# Side-chain changes in a minibinder against a Flavobacterium DUF4783 protein

A tryptophan on a β-strand marks this site on the DUF4783 domain-containing protein from Flavobacterium, amid hydrophobic and positively charged side chains. Facing it is a 66-residue helical minibinder. All structures and binding effects described here are computed, not measured.

Target sequence: MRKLSLILFMVILCISQTYAQSPDDQIKVLQKCIDLKELQDYLPGKSTQPLYVMQHGVSFNKDIKVSKNGKPLVFLSKQEVKSQHLEAYFLFWTFEINEKTARVSFVYNYDQNKSPKAVRTDLELSKQGSEWTVTTVAINKV

Starting binder: DEEFNQAVFLTMKYIGNRLHELGASEEQQLRVVQLYFEADDDDEEDGLKALAEARSILEAAEAASQ

Backbone model:
Amino acid sequence: MRKLSLILFMVILCISQTYAQSPDDQIKVLQKCIDLKELQDYLPGKSTQPLYVMQHGVSFNKDIKVSKNGKPLVFLSKQEVKSQHLEAYFLFWTFEINEKTARVSFVYNYDQNKSPKAVRTDLELSKQGSEWTVTTVAINKV
Amino acid sequence: DEEFNQAVFLTMKYIGNRLHELGASEEQQLRVVQLYFEADDDDEEDGLKALAEARSILEAAEAASQ
Repeated sequence: MRKLSLILFMVILCISQTYAQSPDDQIKVLQKCIDLKELQDYLPGKSTQPLYVMQHGVSFNKDIKVSKNGKPLVFLSKQEVKSQHLEAYFLFWTFEINEKTARVSFVYNYDQNKSPKAVRTDLELSKQGSEWTVTTVAINKV
Repeated sequence: DEEFNQAVFLTMKYIGNRLHELGASEEQQLRVVQLYFEADDDDEEDGLKALAEARSILEAAEAASQ
């Protein structure tokens, strides 16, 4: 009877545990996406223009501070991307962060006002201590 | 309503991912991304038209993979 009660208590304790998605983990994973070596040739070179993210289906806090080579990451609605006629932007398909793993899919759209092009990127990441490492990368040009 | 519209866009995401798994042409995959972008979130008829085209693309890709 007491052993059964202890087991039930341990099960309840496990069930009541929830994974809270850390804001630091979101920032670190997003930074890894932007810093992908395989993506760099598609990104604007030394321009100081922002990197834009269309928020649709996957939402990011607008106060997240992520940058690349002095270019801040700016989060816009679909309507804002359309109204500003942006040449390039990220569209995240999947952005899932668990305790030790992450799965990310996005499309980087570029040359949108000339001859629209896109590159799809699929990532898997793992966490070791406080650091995220990309474990799998797949990039498909259009 | 909003729940219906949400389901439309989630279905287009599913189609895009399915096309990727099937190895559909880059042209087909890009078109679904464009449909997702172009469809008006506030116009259910526009969303349904985008979804119908995305489904047609998926059906063509599935037929080609047989």

Each variant makes one change to the binder and is compared with its parent, the best design so far.

## 1. Ala39→Tyr

Ala39→Tyr raises predicted affinity sharply and is carried forward. This loop residue hydrogen-bonds to target Lys78 through its backbone with either side chain, so its own contacts do not explain the gain. Elsewhere, binder Phe9 moves from target His56 onto Gly57, Val58 and Trp93, which may contribute.

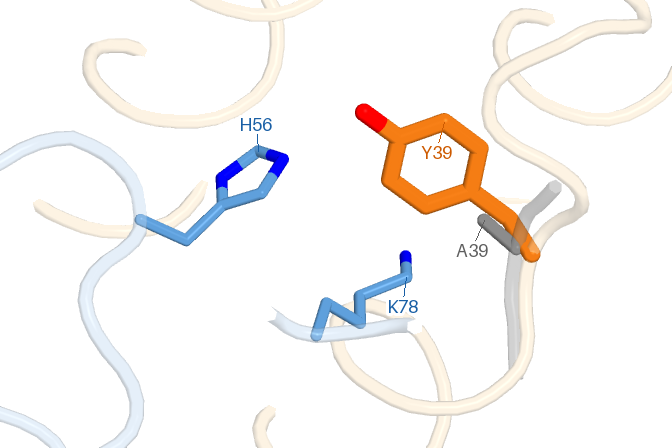
Ala39→Tyr, with the old binder overlaid on the new pose, the old side chain gray, the new one orange, and target His56 and Lys78 blue. Each close-up shows one of several predicted models, with close polar atoms joined by dashes; the description keeps to bonds found in a majority of the models.

## 2. Leu10→Ile

With Leu10→Ile, predicted affinity holds about steady, and leucine stays. In helix 1, isoleucine keeps the contact with target Cys14 and adds target Leu13, to no evident benefit.

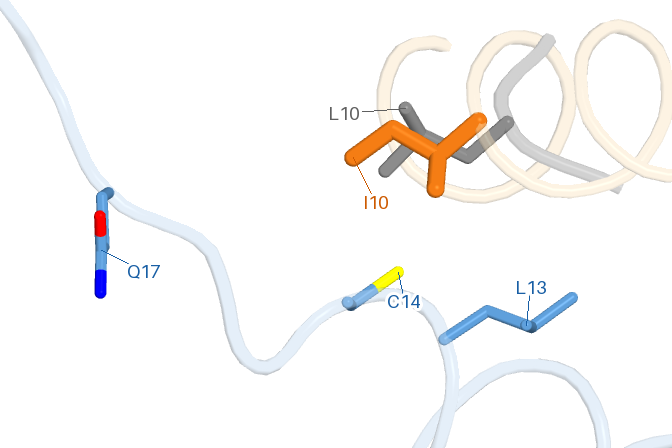
Leu10→Ile beside target Leu13, Cys14 and Gln17.

## 3. Gln29→Ile

The predicted effect of Gln29→Ile is strongly negative. Glutamine in helix 2 rests against target Val142, whereas the variant cannot be placed reliably on the target, leaving no contacts to interpret.

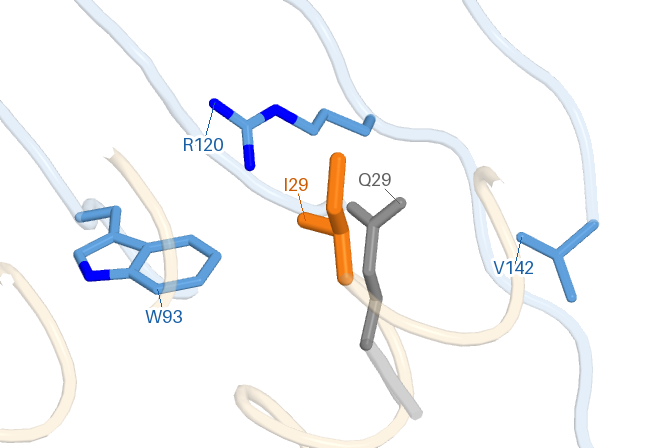
Gln29→Ile with target Trp93, Arg120 and Val142.

## 4. Glu26→Trp

Predicted affinity falls with Glu26→Trp. Glutamate in helix 2 lies against target Lys141 and Val142, and tryptophan keeps only Val142. Binder His20 and Gln29 also lose contact with target Asn140 and Val142, respectively. An acid probably suits the nearby lysine better than a bulky ring does.

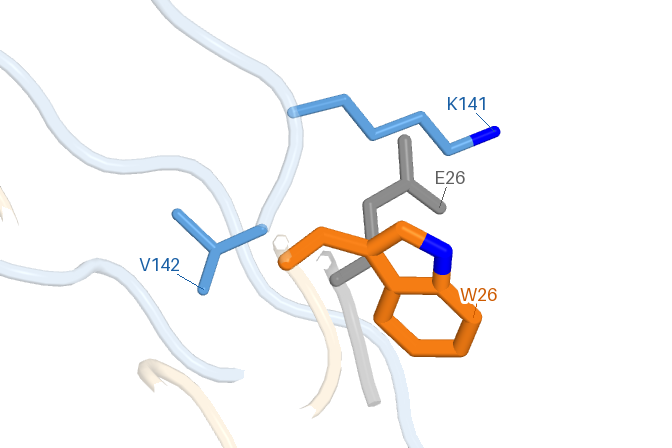
Glu26→Trp near target Lys141 and Val142.

## 5. Phe9→Asp

Phe9→Asp brings a steep fall in predicted affinity. The ring in helix 1 covers target Gly57, Val58 and Trp93, and with aspartate no dependable model of the complex emerges. A short, charged group is probably a poor match for this largely nonpolar patch.

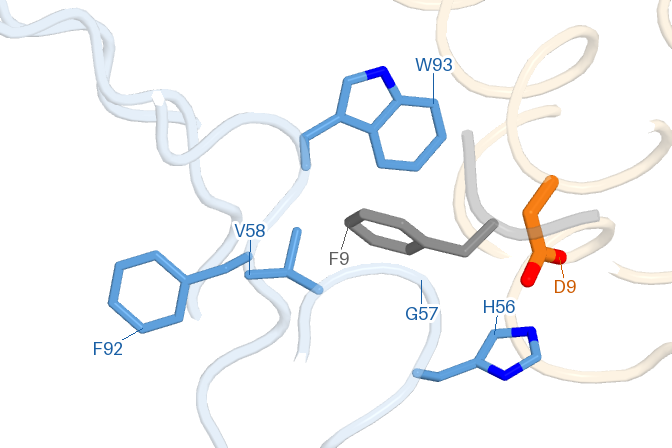
Phe9→Asp with target His56, Gly57, Val58 and Trp93.

## 6. Glu38→Phe

Glu38→Phe has a large negative predicted effect. The backbone at this end of helix 2 still bonds to target Lys82, while binder Lys13 trades its hydrogen bond to the target Trp93 backbone for a salt bridge with target Glu96. That trade, or the loss of negative charge near Lys82, may be responsible.

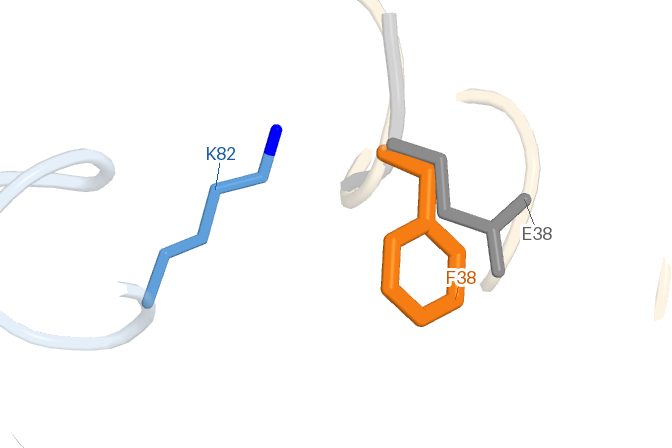
Glu38→Phe beside target Lys82.

## 7. Phe37→His

Predicted affinity drops sharply with Phe37→His. Phenylalanine in helix 2 nestles among target Met54, Val81, Lys82 and Tyr89, its backbone bonding to Lys78 and Lys82. Histidine gains a hydrogen bond to Tyr89 but loses Met54, Val81 and those backbone bonds, suggesting that the pocket prefers a larger, nonpolar ring.

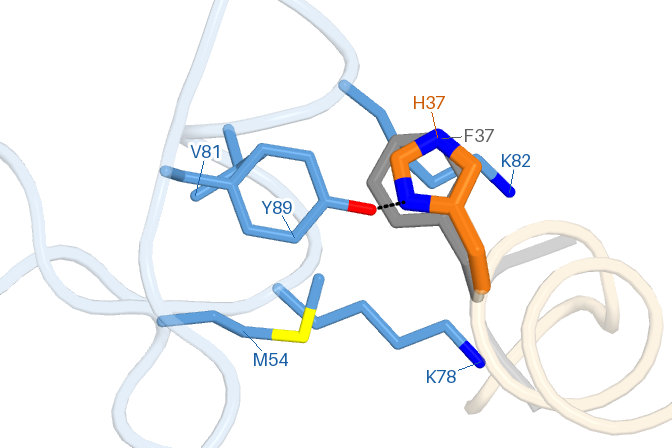
Phe37→His among target Met54, Lys78, Val81, Lys82 and Tyr89.

## 8. Leu10→Arg

The predicted effect of Leu10→Arg is roughly neutral, so leucine remains. Both side chains touch target Cys14, and the position appears tolerant of charge as well as shape.

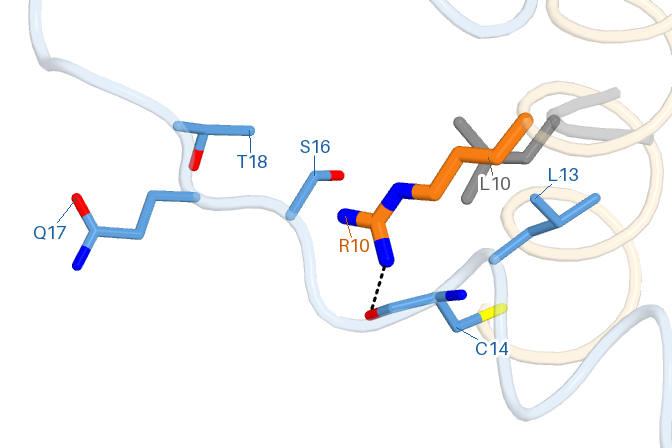
Leu10→Arg with target Leu13, Cys14, Ser16, Gln17 and Thr18.

## 9. Tyr36→Leu

Predicted affinity rises with Tyr36→Leu, which joins the best design so far. Leucine in helix 2 still contacts target His56, Leu91 and Trp93 and keeps the backbone bond to Lys78, but gives up Met54 and the hydrogen bond to His56. Binder Phe9 now reaches His56 too. Better nonpolar packing may outweigh the hydrogen bonds lost here and at binder His20 and Asp41.

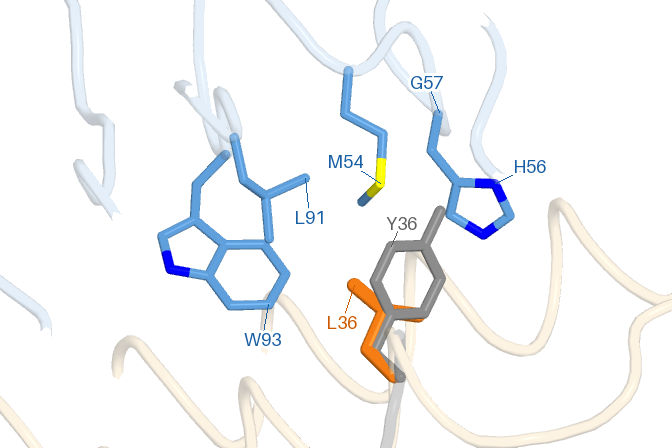
Tyr36→Leu with target Met54, His56, Leu91 and Trp93.

## 10. Phe9→Met

For Phe9→Met, the predicted effect is strongly negative. Methionine reaches target His56 and Gly57 but not Val58 or Trp93. The binder shifts: its Met12 leaves Trp93, and its Lys13 bonds to the target backbone at His56 and Phe92 instead of Trp93. A flexible hydrophobic chain seems unable to replace the ring.

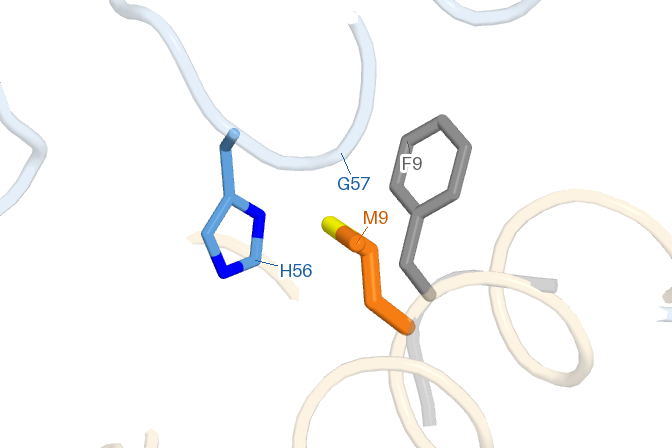
Phe9→Met near target His56 and Gly57, with the old binder overlaid on the new pose.

## 11. Lys13→Met

Lys13→Met lowers predicted affinity greatly. Lysine in helix 1 lies along target Trp93 and hydrogen-bonds to its backbone and to target Thr94. Methionine preserves the packing but cannot donate those bonds, the likely cause of the loss.

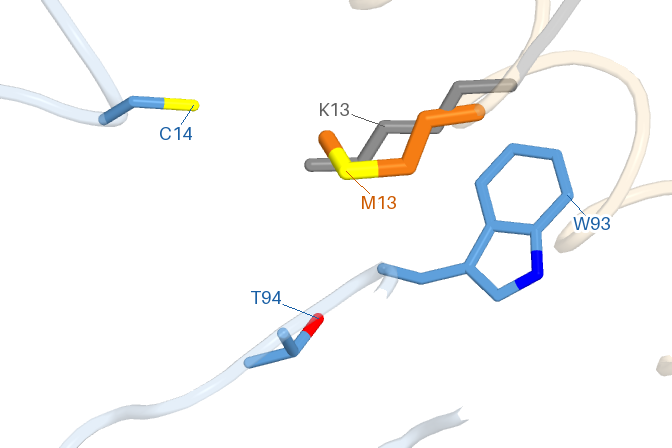
Lys13→Met with target Cys14, Trp93 and Thr94.

## 12. Gln29→Val

With Gln29→Val, predicted affinity falls a long way. Valine still touches target Val142, but binder Lys13 loses its bond to target Thr94 and binder Val33 leaves target Val107. Valine and isoleucine both branch close to the backbone, which may unsettle helix 2 or its fit.

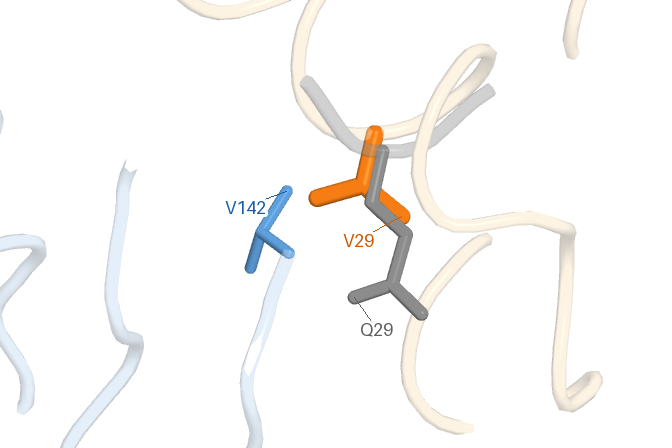
Gln29→Val beside target Val142.

## 13. Asn17→Tyr

A large fall in predicted affinity follows Asn17→Tyr. Asparagine in helix 1 hydrogen-bonds to target Arg120, which tyrosine only grazes. The compact amide is probably better placed to accept a bond from the arginine.

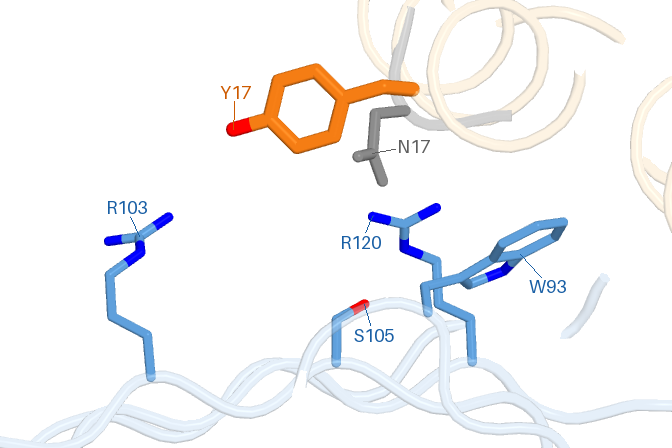
Asn17→Tyr with target Trp93, Arg103, Ser105 and Arg120.

## 14. Phe9→Leu

Predicted affinity falls steeply with Phe9→Leu. Like methionine, leucine keeps target His56 and Gly57, loses Val58 and Trp93, and leaves the binder displaced. Binder Gln6 and Lys13 also lose their hydrogen bonds to target Gly57 and Thr94, respectively. Spanning this patch appears to take a broad aromatic face.

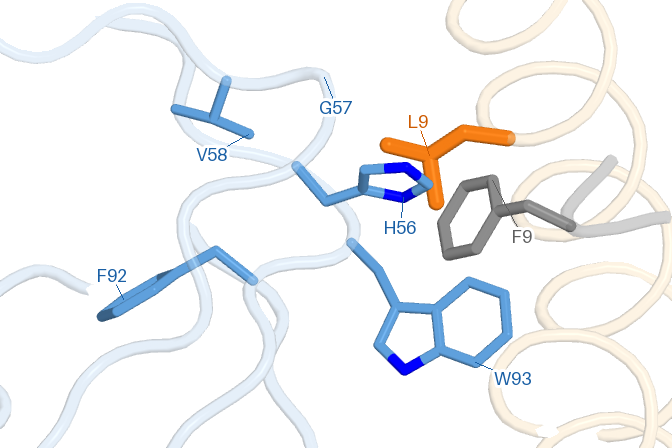
Phe9→Leu with target His56, Gly57, Val58 and Trp93.

## 15. Gly16→Phe

Gly16→Phe has a positive predicted effect and is kept. Glycine in helix 1 scarcely reaches target Arg120, whereas phenylalanine meets Trp93, Val107, Arg120 and Val142, although binder Leu36 loses target Leu91. The ring probably fills a gap, and replacing glycine may also steady the helix.

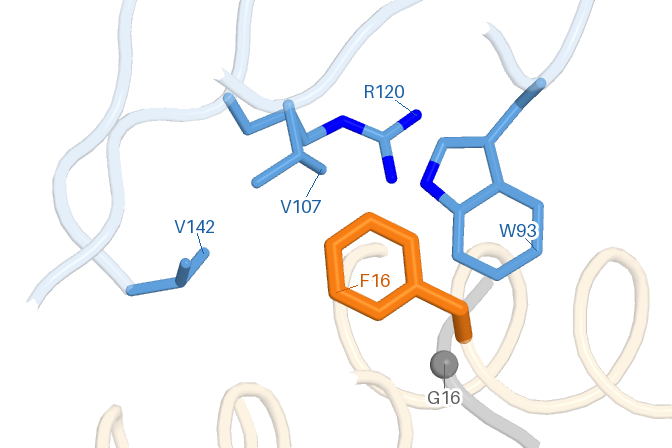
Gly16→Phe among target Trp93, Val107, Arg120 and Val142.

## 16. Lys13→Thr

The predicted effect of Lys13→Thr is negative, so lysine stays. Threonine touches target Trp93 but bonds to neither its backbone nor Thr94, and binder Met12 loses Trp93. Although polar, threonine is presumably too short to stand in for lysine.

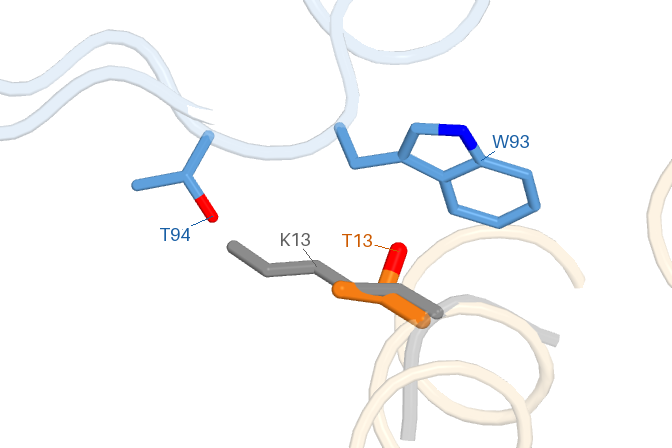
Lys13→Thr beside target Trp93 and Thr94.

## The resulting design and what the target wants

The best design overall carries Ala39→Tyr, Tyr36→Leu and Gly16→Phe. Its interface is modelled with confidence, and its predicted affinity is far above that of the start.

Final binder: DEEFNQAVFLTMKYIFNRLHELGASEEQQLRVVQLLFEYDDDDEEDGLKALAEARSILEAAEAASQ

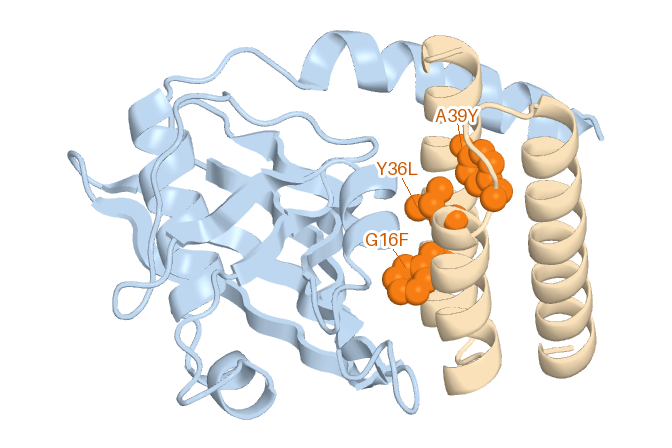
The whole final complex, with the target pale blue, the binder pale orange and the side chains changed from the start as orange spheres.

The predictions favor surrounding target Trp93 with nonpolar side chains: phenylalanines at binder positions 9 and 16 and leucine at 36. Binder Phe37 suits the pocket formed by target Met54, Val81, Lys82 and Tyr89. Tyrosine is favored over alanine at binder position 39, for reasons that remain unclear.

Among polar binder residues, they favor Lys13 for bonding to the target Trp93 backbone and Thr94, Asn17 for target Arg120, and glutamates at 26 and 38 near target lysines. Binder position 10 tolerates both substitutions tried. The predictions argue against non-aromatic residues at 9, losing the amine at 13, β-branched residues at 29, histidine at 37, and bulky rings in place of the polar residues at 17, 26 and 38.